A leucine on a helix of the target offers its greasy side chain to the binder, with serine, threonine and aspartate nearby. The target is a phosphopantetheine-binding protein from Actinomycetes, or one domain of it, and the binder is an antibody Fv. All structures and binding changes here are computed, and none has been confirmed by measurement.

Target sequence: MTNTEAALTQAHTRVVGTLSEMIRRDVGALSADKRIVDDLGLDSTSILELLMKLEDEFGVEFDPDTFEPRHFETIGTLTEYVAGQAEEQD

Starting design: VH: QVQLQQSGPRLVRPSQTLSLTCAISGDSISEKLYFWSWIRQSPSRGLEWLGRTLAYLSGLNDYAVSVKSRITVNPDTSRNQFTLQLNSVTPEDTALYYCARQEYNEETAGTDPFDYWGQGTLVTVSS VL: QSALTQPASVSGSPGQSITISCTGTSSDVGGYEYVNWYQQHPDKAPKVLLYEVSKRPSGVSSRFSGSKSGNTASLTISGLQAEDQADYHCSSKADEDPVVFGGGTKLTVL

Predicted complex (target, then binder):
Amino acid sequence: MTNTEAALTQAHTRVVGTLSEMIRRDVGALSADKRIVDDLGLDSTSILELLMKLEDEFGVEFDPDTFEPRHFETIGTLTEYVAGQAEEQD
Amino acid sequence: QVQLQQSGPRLVRPSQTLSLTCAISGDSISEKLYFWSWIRQSPSRGLEWLGRTLAYLSGLNDYAVSVKSRITVNPDTSRNQFTLQLNSVTPEDTALYYCARQEYNEETAGTDPFDYWGQGTLVTVSS
Amino acid sequence: QSALTQPASVSGSPGQSITISCTGTSSDVGGYEYVNWYQQHPDKAPKVLLYEVSKRPSGVSSRFSGSKSGNTASLTISGLQAEDQADYHCSSKADEDPVVFGGGTKLTVL
Repeated sequence: MTNTEAALTQAHTRVVGTLSEMIRRDVGALSADKRIVDDLGLDSTSILELLMKLEDEFGVEFDPDTFEPRHFETIGTLTEYVAGQAEEQD
Repeated sequence: QVQLQQSGPRLVRPSQTLSLTCAISGDSISEKLYFWSWIRQSPSRGLEWLGRTLAYLSGLNDYAVSVKSRITVNPDTSRNQFTLQLNSVTPEDTALYYCARQEYNEETAGTDPFDYWGQGTLVTVSS
Repeated sequence: QSALTQPASVSGSPGQSITISCTGTSSDVGGYEYVNWYQQHPDKAPKVLLYEVSKRPSGVSSRFSGSKSGNTASLTISGLQAEDQADYHCSSKADEDPVVFGGGTKLTVL
């Protein structure tokens, strides 16, 4: 497993763990293809809460200027964003 | 003091796009955790929340289920304003349109009341 | 159709108390403690009266109080005064939308 693959796997685990703490409804498995809004039912308030929890989990500060709508499309695209931000700030 | 100043056409033909602008003074649209909303009011339906933008996160938006297929809210941080676009309007979209601010508070999960409102714009949808 | 049900009108005499109801479902009023009330005088934007069911912003008279039981929130105005004549709107967090409003109540002070 490459260093990048290991970092993405670890980031995915942390993102899913954080989502599990937040989601009060049964939404099924938290796979990478789950849509954050459509499948998980998160609105902008919940997504903001998620980002704040992920900053704490990863020990980083996300730059709002780097966010794009696609980053919040699925668990997978969010994981890629978070992993990239964590690597840049190491 | 924070002021929200609305502008835009007051008459729109059916099937066209309703577009309004809300300019903010006395605060920054994007440097604090505020939700910036569009709300409309009609005699038959009262107040209706339409959508909001969290400009702090570069246009992370929520839209009401009833208009989700037709609405776009866009922040414009360089002009310190945000816009409403409502596509494919019908006479049922005739209403008094407001923009409004809602402070984000972590304890209330973004359900704080709308504390500042624009002056309102009456938009008539008619042939 | 508004998401929350309010009476269309309520009336009272100066000095009396009146109550305005705001009824939803377990998916909004019943499911959350985030009911707000707004007062709106003619030709003006709504103004915050109460938030989080019963909390008053600075500058709002203690004559205004709020409560919630089950799927119904209530605004009570005691010691009714002429300037209380206005429209009153409730709002709540809901499952589908972050904000839903009631249809509004016109209060007439006789």

Numbering runs sequentially along each chain. Binder residues are marked heavy or light, and all others belong to the target.

That leucine, Leu48, initially meets heavy Leu54 and Tyr104. Heavy Leu57 lies against Leu51 and Phe67, and heavy Leu60 against Ser44 and Ile47. Heavy Arg52 hydrogen-bonds to Thr45, and heavy Asp62 to Ser44. Each mutant is compared with the parent sequence, meaning the best design so far.

Heavy L54F is likely a setback. Leucine at this CDR-H2 position rests on Leu48, whereas the phenylalanine mutant cannot be placed reliably on the target. Both side chains are hydrophobic, so the trouble may be too little room for the ring.

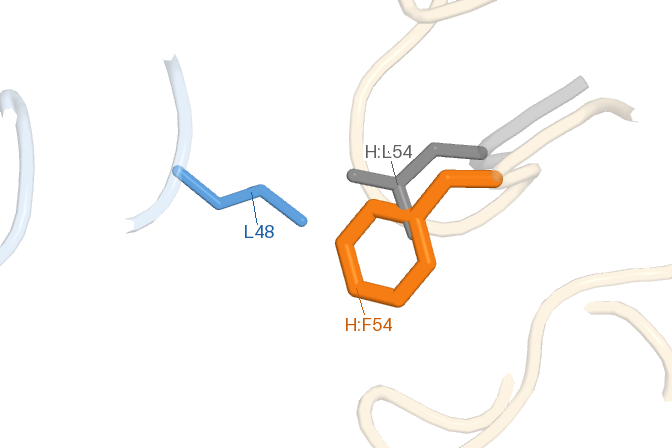
Heavy L54F beside Leu48, with the old side chain gray, the new one orange and the target blue. Each close-up shows one of several predicted models, with close polar atoms joined by dashes; some don't hold up in repeat predictions, and the text doesn't count them.

Swapped into the parent sequence, heavy L57D/S58N/L60I is predicted to impair binding. No dependable complex emerges. Heavy Leu57 normally covers Leu51 and Phe67, and burying an aspartate there would plausibly be costly, though the other mutations may share the blame.

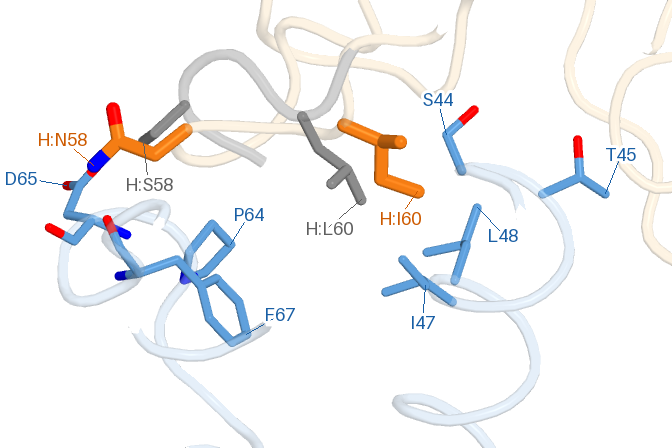
Heavy L60I and S58N laid onto the parent pose, near Ser44, Ile47, Pro64 and Phe67.

Heavy L33F/Y104F with light G31R is a predicted improvement. Heavy Leu33 only grazes Met52, while its replacement packs against both Leu48 and Met52. Heavy Phe104 keeps the tyrosine's contacts with Thr45 and Leu48 and adds Glu49 and Met52. Light 31 has no lasting contact before or after. Fuller coverage of the helix's hydrophobic face is a reasonable explanation, but no mutation is isolated. All three carry forward.

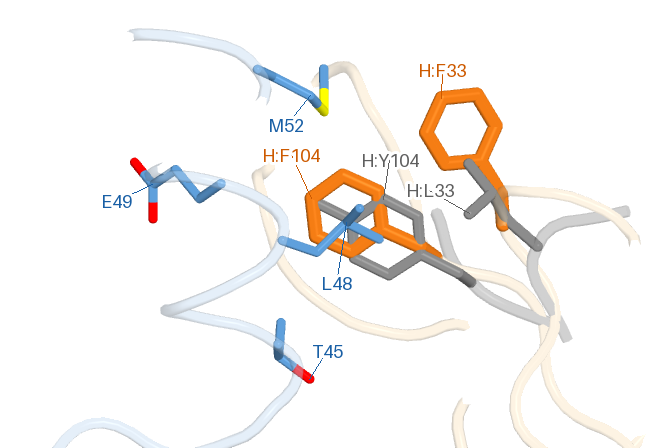
Heavy Y104F and L33F with Thr45, Leu48, Glu49 and Met52.

For heavy F33L/S58I with light P98N, the computed consequence is a loss. Back as leucine, heavy 33 holds Leu48 but releases Met52. Heavy Ser58 hydrogen-bonds to the Phe67 backbone, while isoleucine there makes no stable contact. Light 98 skims Asp43 either way. Heavy Lys32 also loses its salt bridge to Glu55, and heavy Phe35 leaves Ser44 and Leu48, suggesting a general loosening.

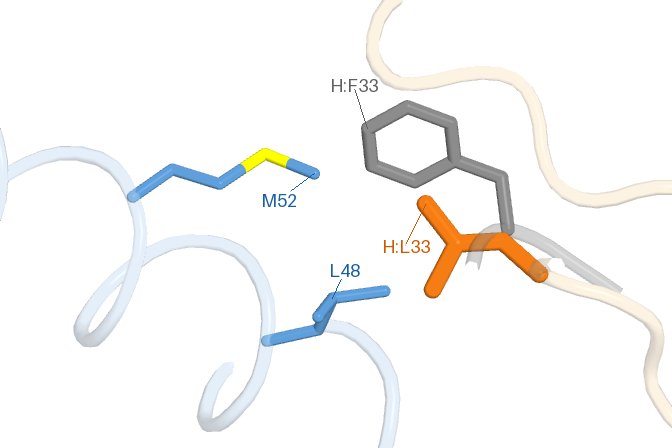
Heavy F33L with Leu48 and Met52.

The heavy F35W/L60H/F104W mutant is expected to perform far worse than the parent sequence. The original residues together cover the helix from Ser44 to Met52, and the mutant has no trustworthy bound arrangement. The tryptophans may overcrowd this surface, and histidine brings polar atoms toward Ile47.

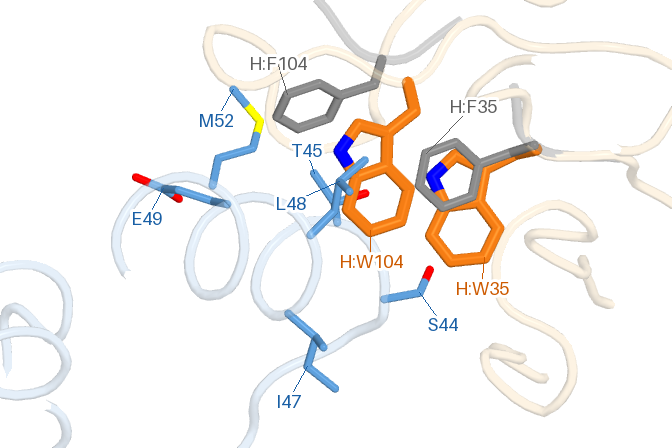
Heavy F104W and F35W laid onto the parent pose, near Ser44, Thr45, Leu48 and Met52.

Light K93Y is likely an improvement. The lysine in CDR-L3 never settles on the target, but tyrosine packs against Asp43 and Thr45 and hydrogen-bonds to Asp43 and Ser46. A rigid ring tipped with a hydroxyl seems to suit this polar patch in this parent. Heavy Thr111 also gains contact with Thr45. The gain comes even though heavy Phe33 leaves Met52 and salt bridges disappear between heavy Lys32 and Glu55 and between heavy Arg52 and Asp43. The mutation is kept.

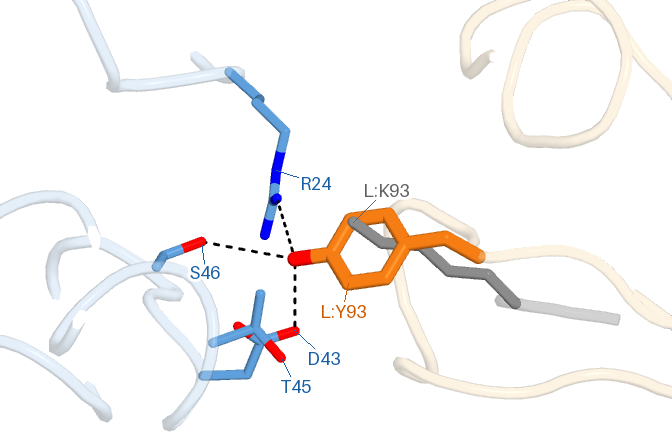
Light K93Y with Arg24, Asp43, Thr45 and Ser46.

Placed in the parent sequence, heavy F33P/L60F/F104M is predicted to impair binding severely. It removes aromatic rings from Leu48 and puts a bulky one where heavy Leu60 meets Ser44 and Ile47. Proline could also distort CDR-H1. Without a reliable model of the complex, these causes remain conjecture.

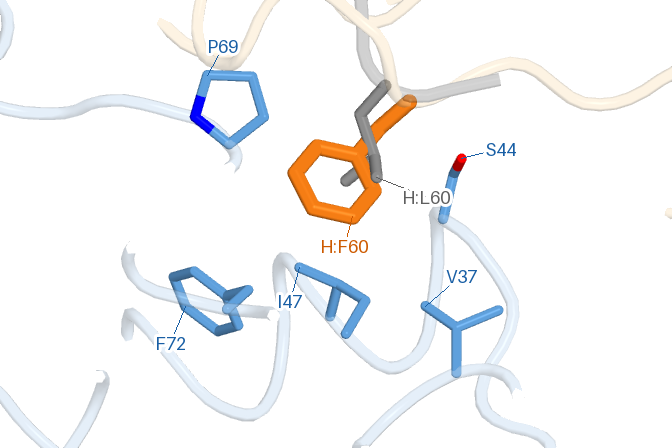
Heavy L60F among Val37, Ser44, Ile47, Pro69 and Phe72.

Heavy L54I/S58T with light Y93F is a large predicted setback. In the parent, heavy Leu54 touches Leu48 and heavy Ser58 touches Pro69, but the mutant's placement is uncertain. Isoleucine and threonine branch close to the backbone and may crowd CDR-H2, while phenylalanine lacks the hydroxyl that light Tyr93 offers Asp43 and Ser46.

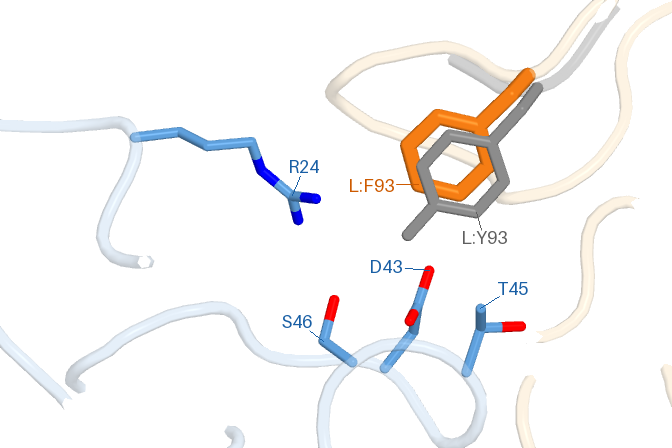
Light Y93F laid onto the parent pose, near Arg24, Asp43, Thr45 and Ser46.

Heavy Q102E makes no appreciable difference to computed binding. Neither glutamine nor glutamate at this CDR-H3 position engages the target, which probably explains why the charge is tolerated. Heavy Tyr56 picks up Phe67 without evident benefit, and the parent sequence stays.

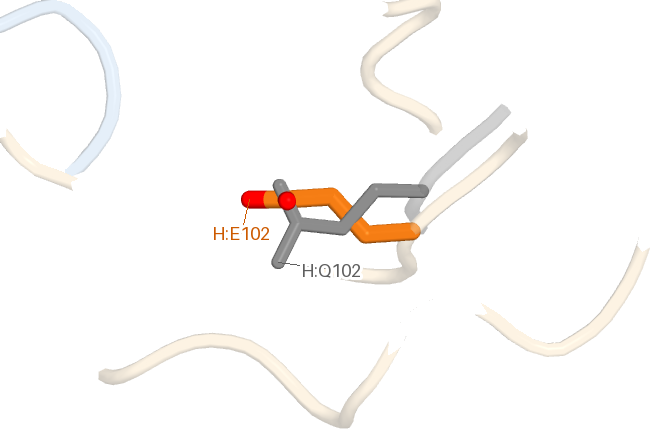
Heavy Q102E, with no target residue close enough to draw.

The mutant combining heavy A109G with light V29I/Y32F is modelled as on par with the parent sequence. Heavy Ala109 leans on Glu49, whereas glycine only brushes Glu49 and Thr45. Light 32 loses a faint contact with Arg24, and light 29 stays out of the interface. Heavy Tyr56 gains Phe67 as heavy Phe35 loses Leu48, perhaps an even trade. The mutations are not kept.

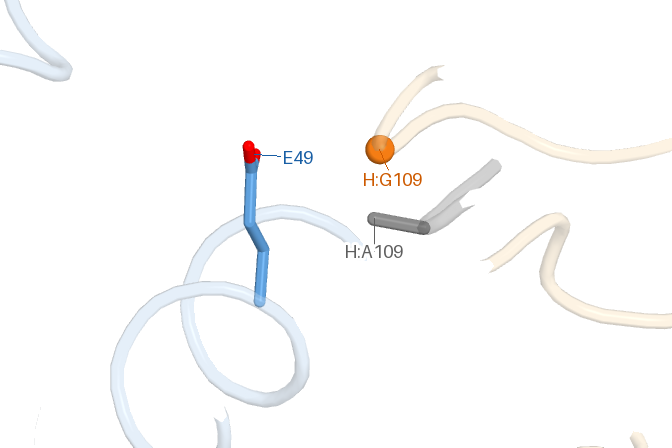
Heavy A109G beside Glu49.

Heavy L54A/S58A with light A94S is likely a large improvement. Heavy Ala54 gives up Leu48 and merely grazes Ser44, but heavy Tyr56 now packs against Leu48. Heavy Ala58 lies against Phe67, Glu68 and Pro69, where serine reaches only Pro69. Light Ser94 makes a new, faint contact with Arg24, and heavy Arg52 loses a hydrogen bond to Ser44. Smaller side chains may let CDR-H2 settle closer, which would fit the poor results with larger residues at both positions. The credit belongs to the set, and all three carry forward.

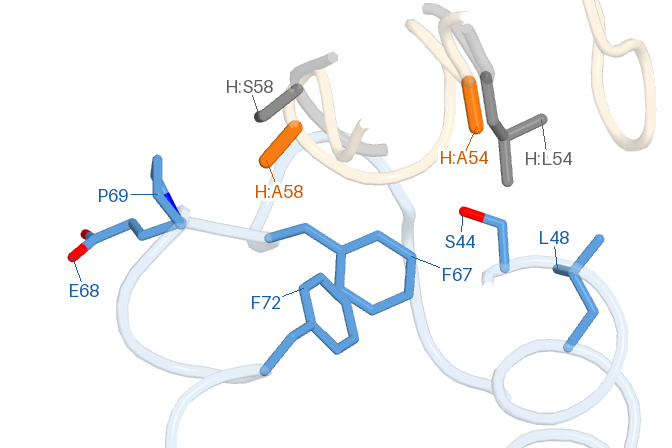
Heavy S58A and L54A with Ser44, Leu48, Phe67, Glu68 and Pro69.

Swapped into the parent sequence, heavy T111D with light R31F/D95I leaves predicted binding about the same. Heavy Asp111 retains the contact with Thr45 and adds a hydrogen bond to it. Light Phe31 rests on Arg24 as the arginine does, and light 95 shifts a glancing contact from Arg24 to Arg25. Light Tyr93, however, lets go of Asp43 and loses its hydrogen bond to Arg24, possibly offsetting any gain. The parent is retained.

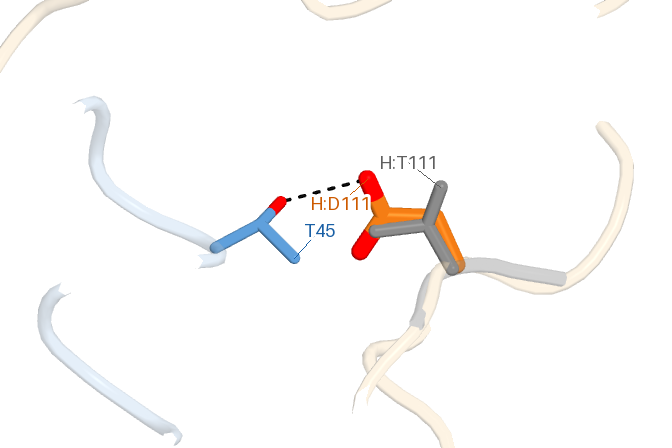
Heavy T111D beside Thr45.

Introduced into this binder, heavy D112H is predicted to be neutral. Neither side chain holds a contact with the target. The hydrogen bond from light Tyr93 to Arg24 disappears again, suggesting that it contributes little. The parent sequence stands.

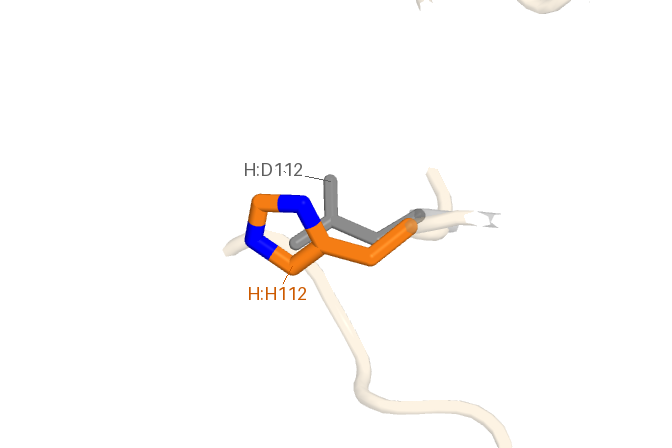
Heavy D112H, with no target residue within drawing range.

For heavy L60D with light S94T/D95K, the computed consequence is a large loss. No convincing complex forms in the model. The original light residues only skim Arg24, so suspicion falls on replacing heavy Leu60, which covers Ser44 and Ile47. Aspartate would put a charge against a hydrophobic side chain and near Asp43, although it is not tested alone.

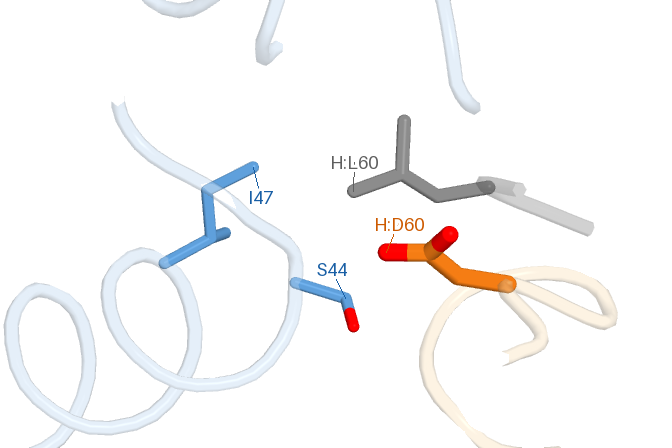
Heavy L60D with Ser44 and Ile47.

The heavy F35D/R52D/A58P mutant is expected to bind far worse than the parent sequence. The antibody adopts a different pose. Heavy 35 trades packing on Ser44 and Leu48 for a salt bridge to Arg25, heavy 52 loses its hydrogen bond to Thr45, and heavy 58 leaves Phe67, Glu68 and Pro69 to brush Leu30. The aspartates probably suit this partly greasy, partly acidic site poorly. A new salt bridge says little when the original interface has been abandoned.

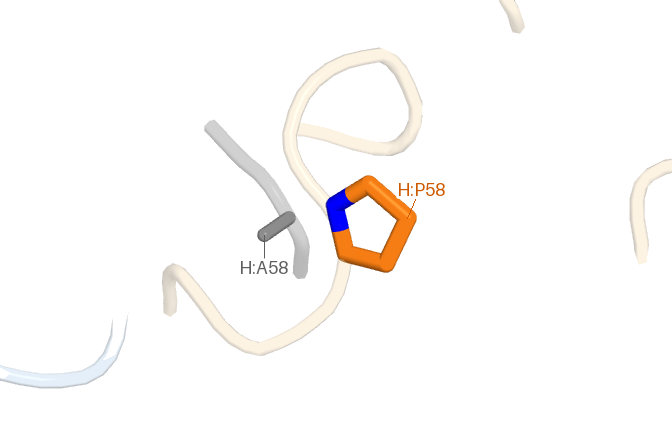
Heavy A58P, with the parent laid onto the mutant's pose and no target residue close enough to draw.

Light Y93K/D95V/V99D is likely a wash. Lysine gives up the tyrosine's contacts with Arg24, Asp43, Thr45 and Ser46, and neither light Val95 nor light Asp99 engages the target. Heavy Thr111 leaves Thr45, while heavy Arg52 regains its salt bridge to Asp43. That bridge may compensate, but the contacts do not fully explain why undoing an earlier gain costs so little. The parent is kept.

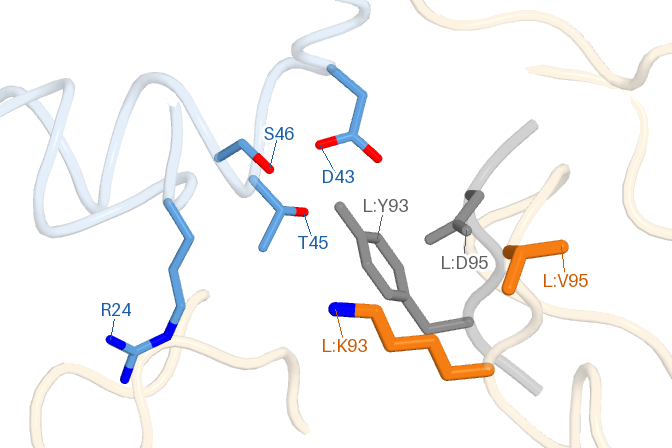
Light Y93K and D95V with Arg24, Asp43, Thr45 and Ser46.

The best design overall carries heavy L33F/L54A/S58A/Y104F and light G31R/K93Y/A94S. It is predicted to bind far better than the starting design, with a confidently modelled interface.

Final design: VH: QVQLQQSGPRLVRPSQTLSLTCAISGDSISEKFYFWSWIRQSPSRGLEWLGRTAAYLAGLNDYAVSVKSRITVNPDTSRNQFTLQLNSVTPEDTALYYCARQEFNEETAGTDPFDYWGQGTLVTVSS VL: QSALTQPASVSGSPGQSITISCTGTSSDVGRYEYVNWYQQHPDKAPKVLLYEVSKRPSGVSSRFSGSKSGNTASLTISGLQAEDQADYHCSSYSDEDPVVFGGGTKLTVL

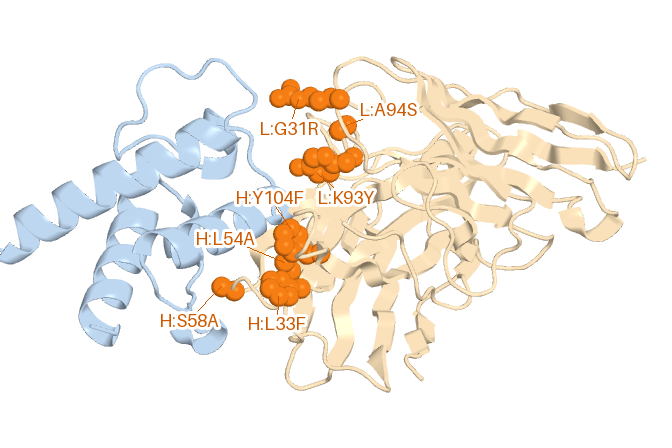
The final complex, with the target pale blue, the binder pale orange and side chains that differ from the start as orange spheres.

The predictions favor a binder that surrounds Leu48 with hydrophobic side chains, here heavy Phe33, Phe35, Tyr56, Leu57 and Phe104. These extend the coverage to Met52, Pro64, Phe67 and Phe72. Small residues are favored at heavy 54 and 58, the latter lying close against Phe67 through Pro69. Leucine is the safest choice at heavy 60, over Ser44 and Ile47, since every mutant replacing it fares worse, though always alongside other mutations.

The polar patch is served by hydrogen-bonding partners: heavy Asp62 for Ser44, heavy Arg52 for Thr45, and light Tyr93 for Asp43 and Ser46. The tyrosine's benefit appears to depend on the surrounding sequence. Peripheral positions such as heavy 102 and 112 tolerate the changes tried without rewarding them.

The predictions argue against added bulk at heavy 54, and, less directly, against branching at heavy 58, tryptophans over the helix, and aspartates at heavy 35, 52, 57 or 60.